A phenylalanine sits on a helix of this ESX-1 secretion-associated protein, offering its ring to a binder. A short loop leads from that helix to a second one, where glutamine, glutamate and arginine mix with nonpolar side chains. The binder is a nanobody of 115 residues.

Target: MGTFDSLMRRADGLLDRACSTGFIGYAQSALTSAQRAFTTASDTYETVESQRLMSDARDLLTRMHRGADVTRWGLVR

Starting nanobody: QLQLVESGGGLVQAGGSMRLSCAASRNLSGDTMGWHRQAPGKQRELVAKIWEGLTYYADSVKGRFTISRDNTKNTVYLQMNSLKVEDTAVYYCAAIISSTGEQYWGQGTQVTVSS

Computed backbone of the complex, before any changes:
Amino acid sequence: MGTFDSLMRRADGLLDRACSTGFIGYAQSALTSAQRAFTTASDTYETVESQRLMSDARDLLTRMHRGADVTRWGLVR
Amino acid sequence: QLQLVESGGGLVQAGGSMRLSCAASRNLSGDTMGWHRQAPGKQRELVAKIWEGLTYYADSVKGRFTISRDNTKNTVYLQMNSLKVEDTAVYYCAAIISSTGEQYWGQGTQVTVSS
């Protein structure tokens, strides 16, 4: 398991945890992990995958800052 | 439908500078834009990419190249300083759409660095 894969798995798990708990800190940590994956990604496939998670994390953070219920968002992401 | 149009390539002496531009036909502020290059006989390689201010550079260009974006002009730039002969390649602008994962490529622009 390479560094990219570990960072992506961590980001994905943190997004799920943010949605289940409502704790914004998990979404912030997910964004950080996805950003690190993006800066590690040296090919197109990894860039696309990390970009998707960065976008998801940013969207989730925006919703949480507005006070939205994010449980349903997590189910359809 | 997305079109990417590169400009700014040409001939430059080693040690010189050059700026490439890539204009997108629509706003890409939430998407990744970047530059790849392909030298003769080599595989295409990622040179630099940018997403919302977050950047990446290949080790071979760190400290010499700078990627930047002007969202009001839908344009991404590659400032290339301290150019070396090994930077000679066709440079391609690329975009990756966050919502779909689709990739788009420009036609490429030749950069030739002479000693």

Every structure and binding outcome here comes from prediction, with nothing measured. Numbering runs sequentially along each chain, without an antibody scheme. A script chooses the swaps, always in the nanobody, and each mutant is built on and compared with the working design, the best so far.

What does D31S/T32V/K49I/I96S do? Binder D31 grazes target Q51, while T32 hydrogen-bonds to it and rests on target F38. Binder K49 bonds to target T47 and the backbone of F38 and A41, and I96 lies against target T47, V48 and Q51. Predicted affinity decreases, and no reliable pose emerges. Lost hydrogen bonds may contribute, but the swaps cannot be judged separately.

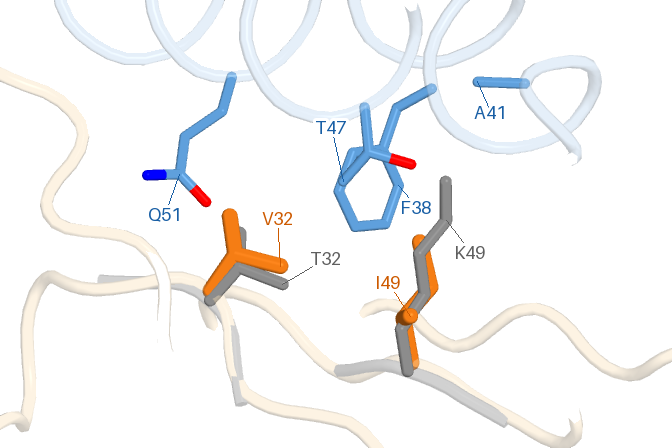
T32V and K49I, laid onto the earlier pose near target F38, A41, T47 and Q51, with old side chains gray, new ones orange and target residues blue. These views use one predicted model apiece and draw its polar contacts as dashes; some don't hold up in repeat predictions, and the text doesn't count them.

How does E52R/L54S/Y56W/S98F fare? Binder E52 forms a salt bridge with target R58, L54 and Y56 share target T39, and S98 hydrogen-bonds to target Q51 and S55. This mutant is a poorer predicted binder, with uncertain placement. One possible cause is that an arginine facing target R58 turns attraction into repulsion.

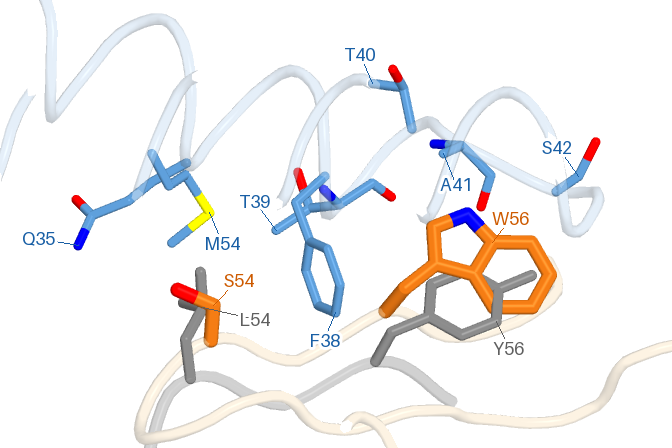
Y56W and L54S near target Q35, F38, T39 and S42.

What about T32H/K49Y/Y56F/I96N? Binder T32 and K49 both touch target F38, Y56 meets target T39 and S42, and I96 covers target T47, V48 and Q51. The predicted effect is negative. Without a trustworthy pose, crowding around F38 by the new rings is only a guess.

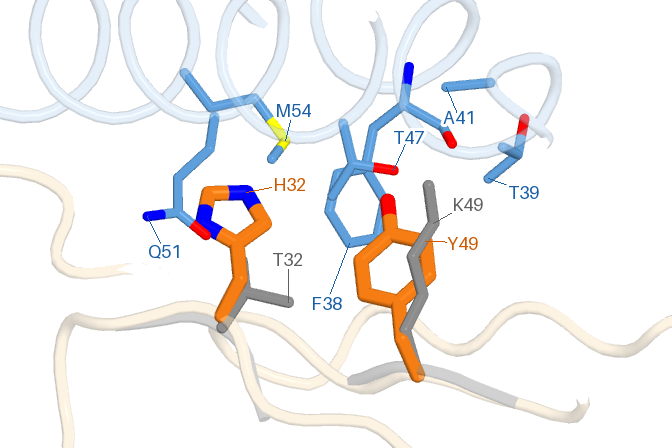
K49Y and T32H, laid onto the earlier pose near target F38, T47 and Q51.

Does I96V alone matter, trimming a methyl group from the side chain against target T47, V48 and Q51? Predicted affinity decreases, and the starting nanobody remains the working design. The pose becomes uncertain, suggesting that this version of the interface relies on the reach of isoleucine.

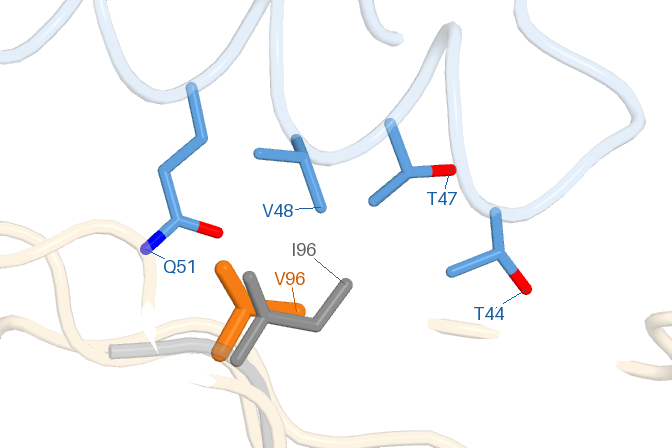
I96V near target T44, T47, V48 and Q51.

What follows from Q103T, which shortens a CDR3 residue resting on target T44? Predicted affinity increases, and the swap joins the working design. The threonine only brushes target T44 and V48, so the contacts do not explain the gain.

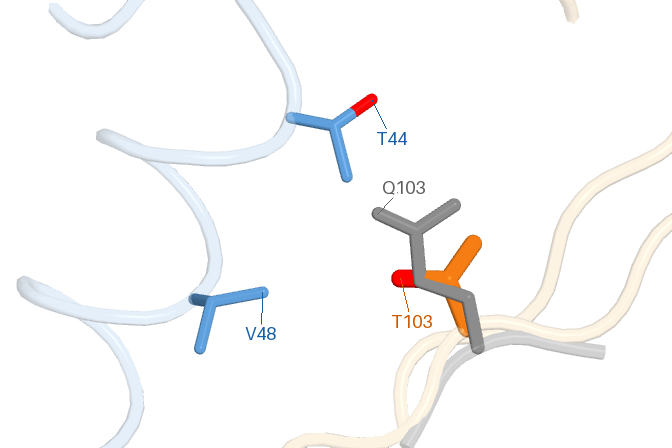
Q103T near target T44 and V48.

How does E52N/I97V compare, given that binder E52 pairs with target R58 and I97 skims target Q51? It is a poorer predicted binder. The valine keeps the faint contact, but the asparagine finds no stable partner. Loss of the salt bridge is the likelier cause, though it is not isolated.

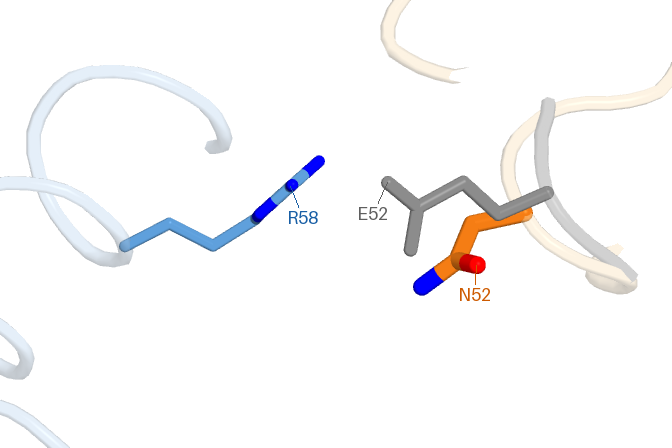
E52N near target R58.

What happens with T32L/I96H/I97L/T103V? Binder T32 and I96 both hydrogen-bond to target Q51, the latter through its backbone, while I97 and T103 touch the target lightly. Predicted affinity decreases sharply, leaving no dependable pose. Leucine cannot replace the hydroxyl of T32, and histidine may fit poorly beside target V48.

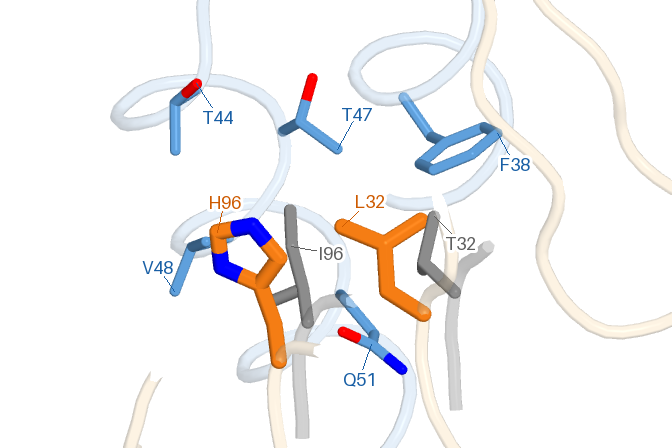
I96H and T32L near target F38, T47, V48 and Q51.

And L54F/I96V/S98A/G101Y? Binder L54 lies on target Q35, F38 and T39, I96 and S98 bond to target Q51, and G101 just reaches target V48. The predicted effect is strongly positive, and all four swaps are carried forward. Binder Y101 now lies against target Y45 and V48 and hydrogen-bonds to E49, while F54 keeps the leucine's partners. Binder V96 and A98 loosen their hold on target Q51, which gains a bond to the backbone of binder G30. The tyrosine's added surface plausibly helps, but no swap can take sole credit. I96V, unfavorable alone, is accommodated in this company.

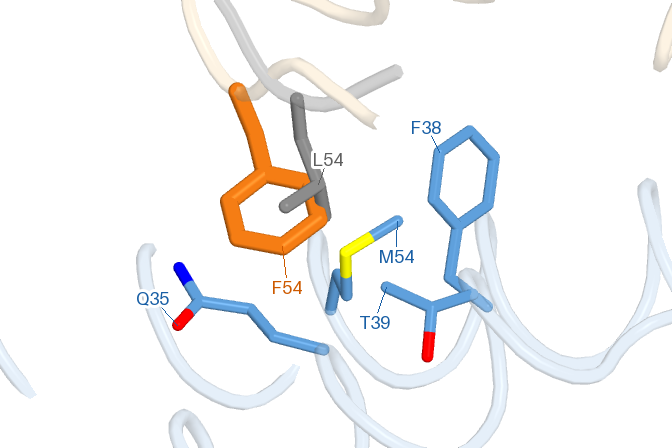
L54F near target Q35, F38, T39 and M54.

What does D31Y bring to a CDR1 position that only grazes target Q51? The mutant is a much poorer predicted binder. The tyrosine makes the same faint contact, while binder F54 leaves target F38 and T39, and binder E52 loses a backbone bond to target R58. The swap seems to disturb the neighboring loop.

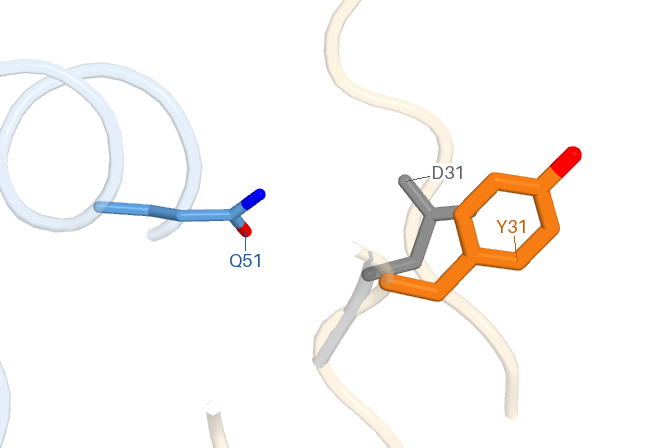
D31Y near target Q51.

How does K49Y play out, when the lysine leans on target F38 and bonds to its backbone? Predicted affinity decreases greatly, and the nanobody cannot be placed with confidence. A rigid ring probably cannot imitate a flexible chain that delivers an amine to a backbone carbonyl.

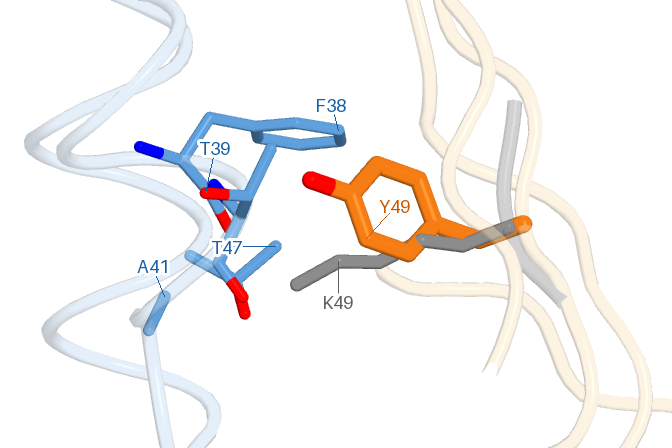
K49Y, laid onto the earlier pose near target F38, T39, A41 and T47.

What comes of F54M/Y101F? Binder F54 covers target Q35, F38 and T39, and Y101 meets target Y45, V48 and E49. The predicted effect is strongly negative, with no credible pose. Phenylalanine lacks the hydroxyl that bonds to E49, but losing the ring at binder position 54 could matter as much.

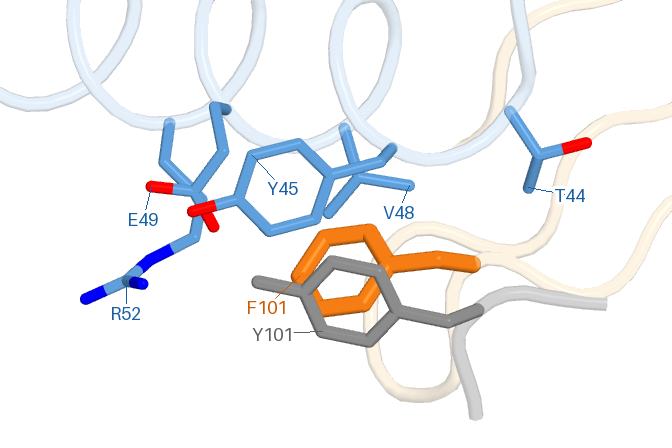
Y101F, laid onto the earlier pose near target Y45, V48, E49 and R52.

Where does G53T/Y56A lead, with binder G53 making no lasting contact and Y56 resting on target T39? This mutant is a better predicted binder and becomes the working design. The alanine still touches T39, and the threonine brushes target R58. Binder K49 gains target T39 and regains a bond to the backbone of A41, while binder F54 trades target F38 for M54. The smaller side chain may let CDR2 settle differently, although the threonine could contribute too.

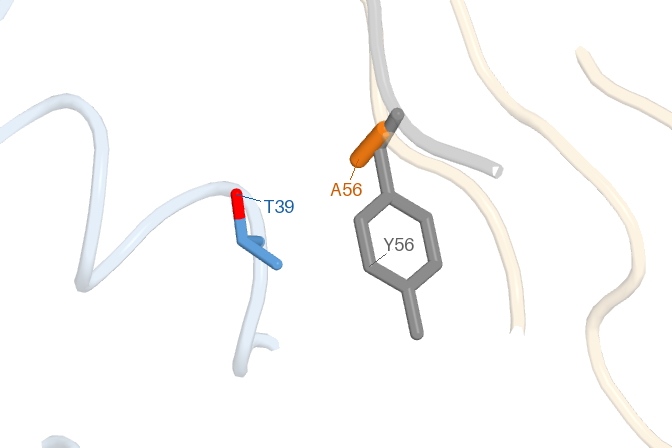
Y56A near target T39.

What if F54L/V96I restores two starting residues? Binder F54 now touches target L31, Q35, M54 and R58, and V96 touches target T44 and T47. Predicted affinity decreases. Both restored residues recover their original contacts, but the leucine misses target L31, M54 and R58, and binder G30 loses its bond to target Q51. The phenylalanine and valine together appear to suit the remodelled interface better.

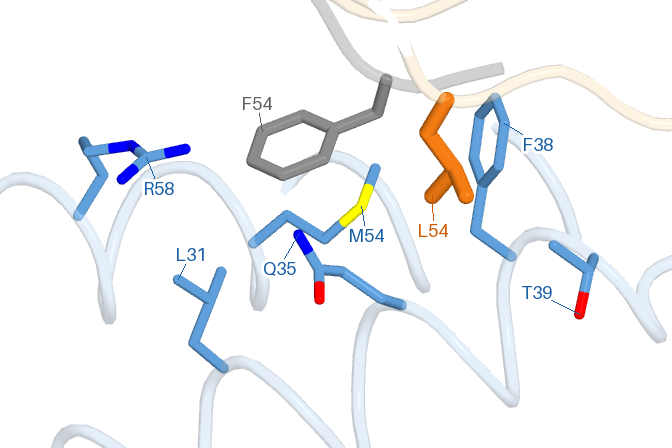
F54L near target L31, Q35, F38, T39, M54 and R58.

How does the design respond to A56L, which enlarges the residue on target T39? The predicted effect is large and negative. Leucine still meets T39, but binder K49 loses target T39 and A41, and binder F54 loses target M54. These contacts arrived with G53T/Y56A, supporting the idea that alanine leaves its neighbors room to fit.

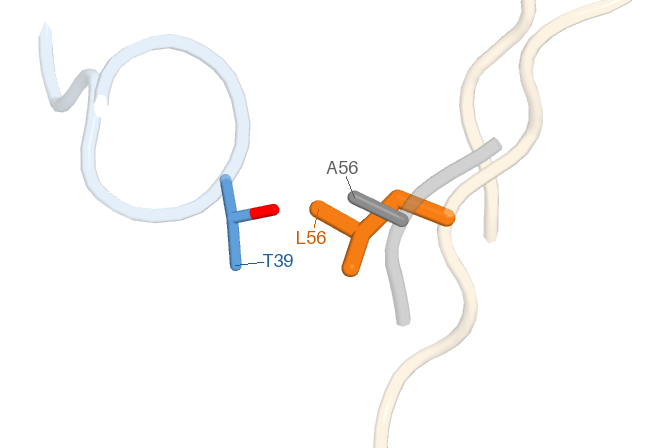
A56L near target T39.

What is the effect of D31Q/W51H/T53Y/T103H? Binder W51 spans target F38, Q51, M54 and S55, T103 bonds to target T44, and D31 and T53 make only glancing contacts. Predicted affinity decreases. Binder H103 preserves the bond, but H51 misses target S55, Y53 has no stable partner, and G30 lets go of target Q51. The smaller ring at binder position 51 may be part of the cost.

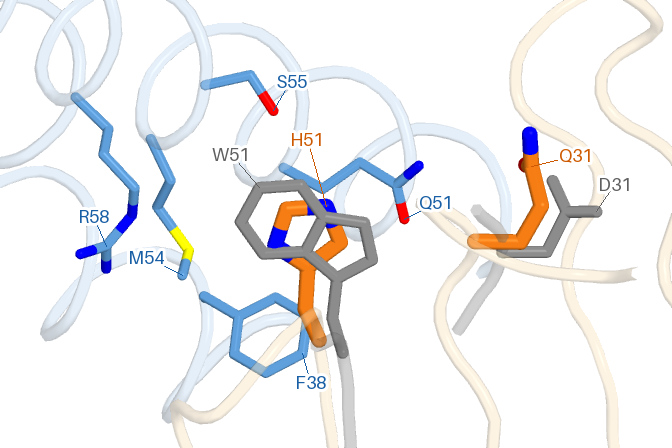
W51H and D31Q near target F38, Q51, M54 and S55.

What about W51Y/Y101A? Binder W51 bridges target F38 and the second helix, while Y101 lies on target Y45, V48 and R52 and bonds to E49 and R52. The result is a far poorer predicted binder. Binder Y51 retains most of the tryptophan's packing and bonds to target S55, whereas A101 merely skims target T44 and V48. Binder A98 also loses its backbone bond to target R52. The contacts point toward Y101A, without proving it responsible.

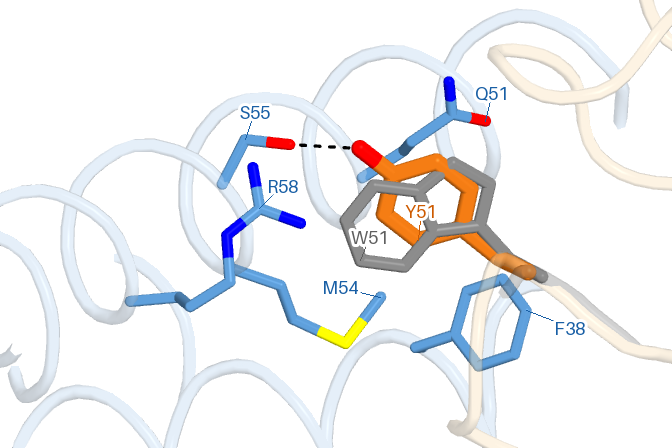
W51Y near target F38, Q51, M54 and S55.

How does S29A/W51F/F54L/A56S turn out? Binder S29 has no regular partner, W51 and F54 share target M54, and A56 touches target T39. Predicted affinity decreases steeply. Binder F51 reaches target R58 but leaves Q51 and S55, L54 holds only target Q35 and F38, and S56 stays on target T39. Shrinking both aromatic side chains plausibly loosens the fit of CDR2.

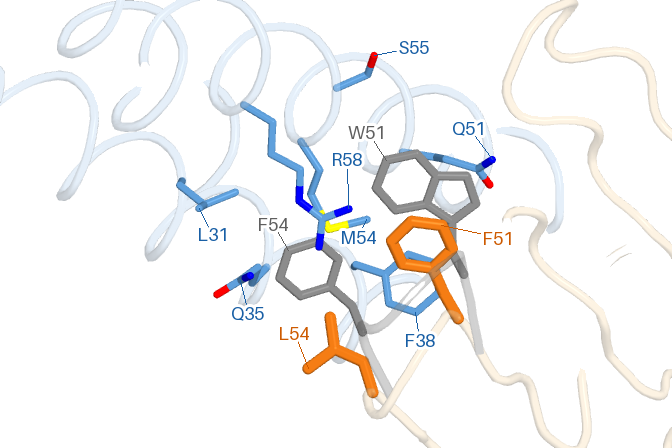
W51F and F54L near target L31, Q35, F38, Q51, M54 and R58.

What does Y101R/T103S change, where the tyrosine bonds to target E49 and R52 and the threonine to target T44? The predicted effect is negative. Binder R101 keeps contact with target Y45 and V48 and forms a salt bridge with E49, but it also sits near the positive charge of target R52. Binder S103 loses the bond to T44, and A98 its bond to R52. Repulsion and lost hydrogen bonds may outweigh the new ion pair.

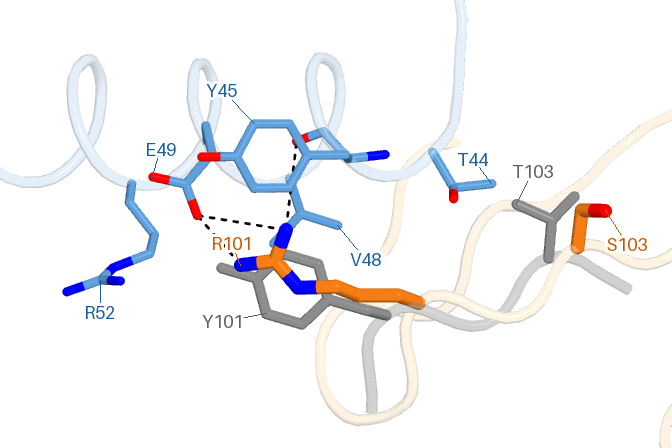
Y101R and T103S near target T44, Y45, V48, E49 and R52.

What happens when A98Y/Y101N moves the tyrosine along CDR3? Both old residues touch target V48 and R52, and Y101 also reaches target Y45 and E49. This mutant is a much poorer predicted binder. Binder Y98 lies against target V48, Q51 and R52, while N101 keeps only V48, and neither hydrogen-bonds to the target. The relocated ring apparently cannot replace the original.

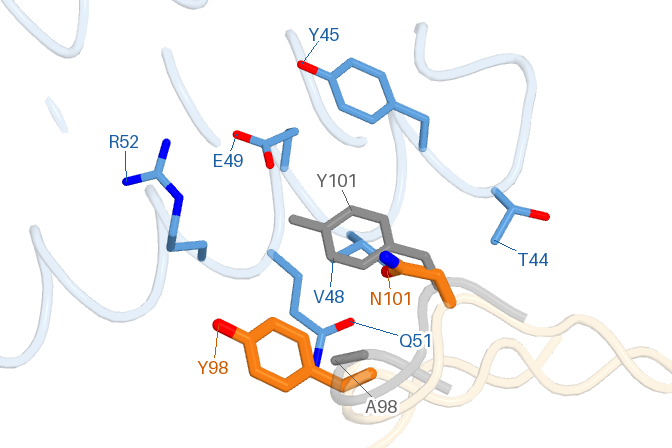
Y101N and A98Y near target Y45, V48, E49, Q51 and R52.

The best design overall carries G53T/L54F/Y56A/I96V/S98A/G101Y/Q103T. It is a far better predicted binder than the start, with a confidently modelled interface.

Final nanobody: QLQLVESGGGLVQAGGSMRLSCAASRNLSGDTMGWHRQAPGKQRELVAKIWETFTAYADSVKGRFTISRDNTKNTVYLQMNSLKVEDTAVYYCAAVIASTYETYWGQGTQVTVSS

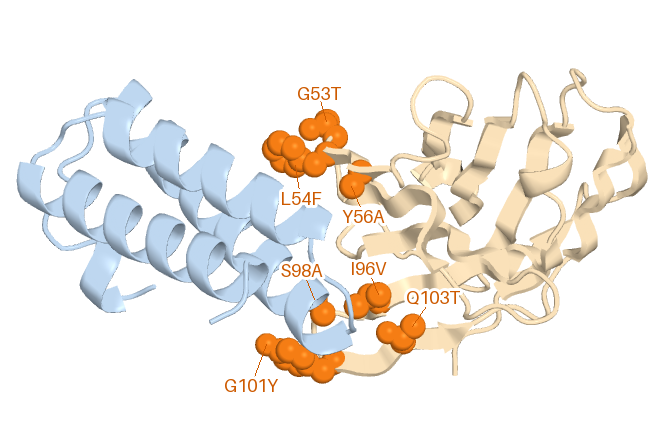
The whole final complex, with the target pale blue, the binder pale orange and side chains that differ from the start as orange spheres.

For this target, the predictions favor well-placed aromatic side chains. Binder W51 covers target F38, Q51, M54 and S55, and binder F54 reaches target L31, Q35, M54 and R58. Binder Y101 combines packing against target Y45 and V48 with hydrogen bonds to E49 and R52. The evidence for each ring comes from combined swaps.

Around these rings, the predictions favor specific polar partners: binder K49 for the backbone of target F38 and A41, binder E52 for target R58, binder T32 and the G30 backbone for target Q51, and binder T103 for target T44. Compact side chains complete the modelled fit, with alanine at binder positions 56 and 98 and, in this setting only, valine at 96.

The predictions argue most directly against tyrosine at binder positions 31 and 49 and leucine at 56. Less directly, they discourage shrinking the three aromatic residues, removing the negative charge that faces target R58, or placing a positive charge beside target R52.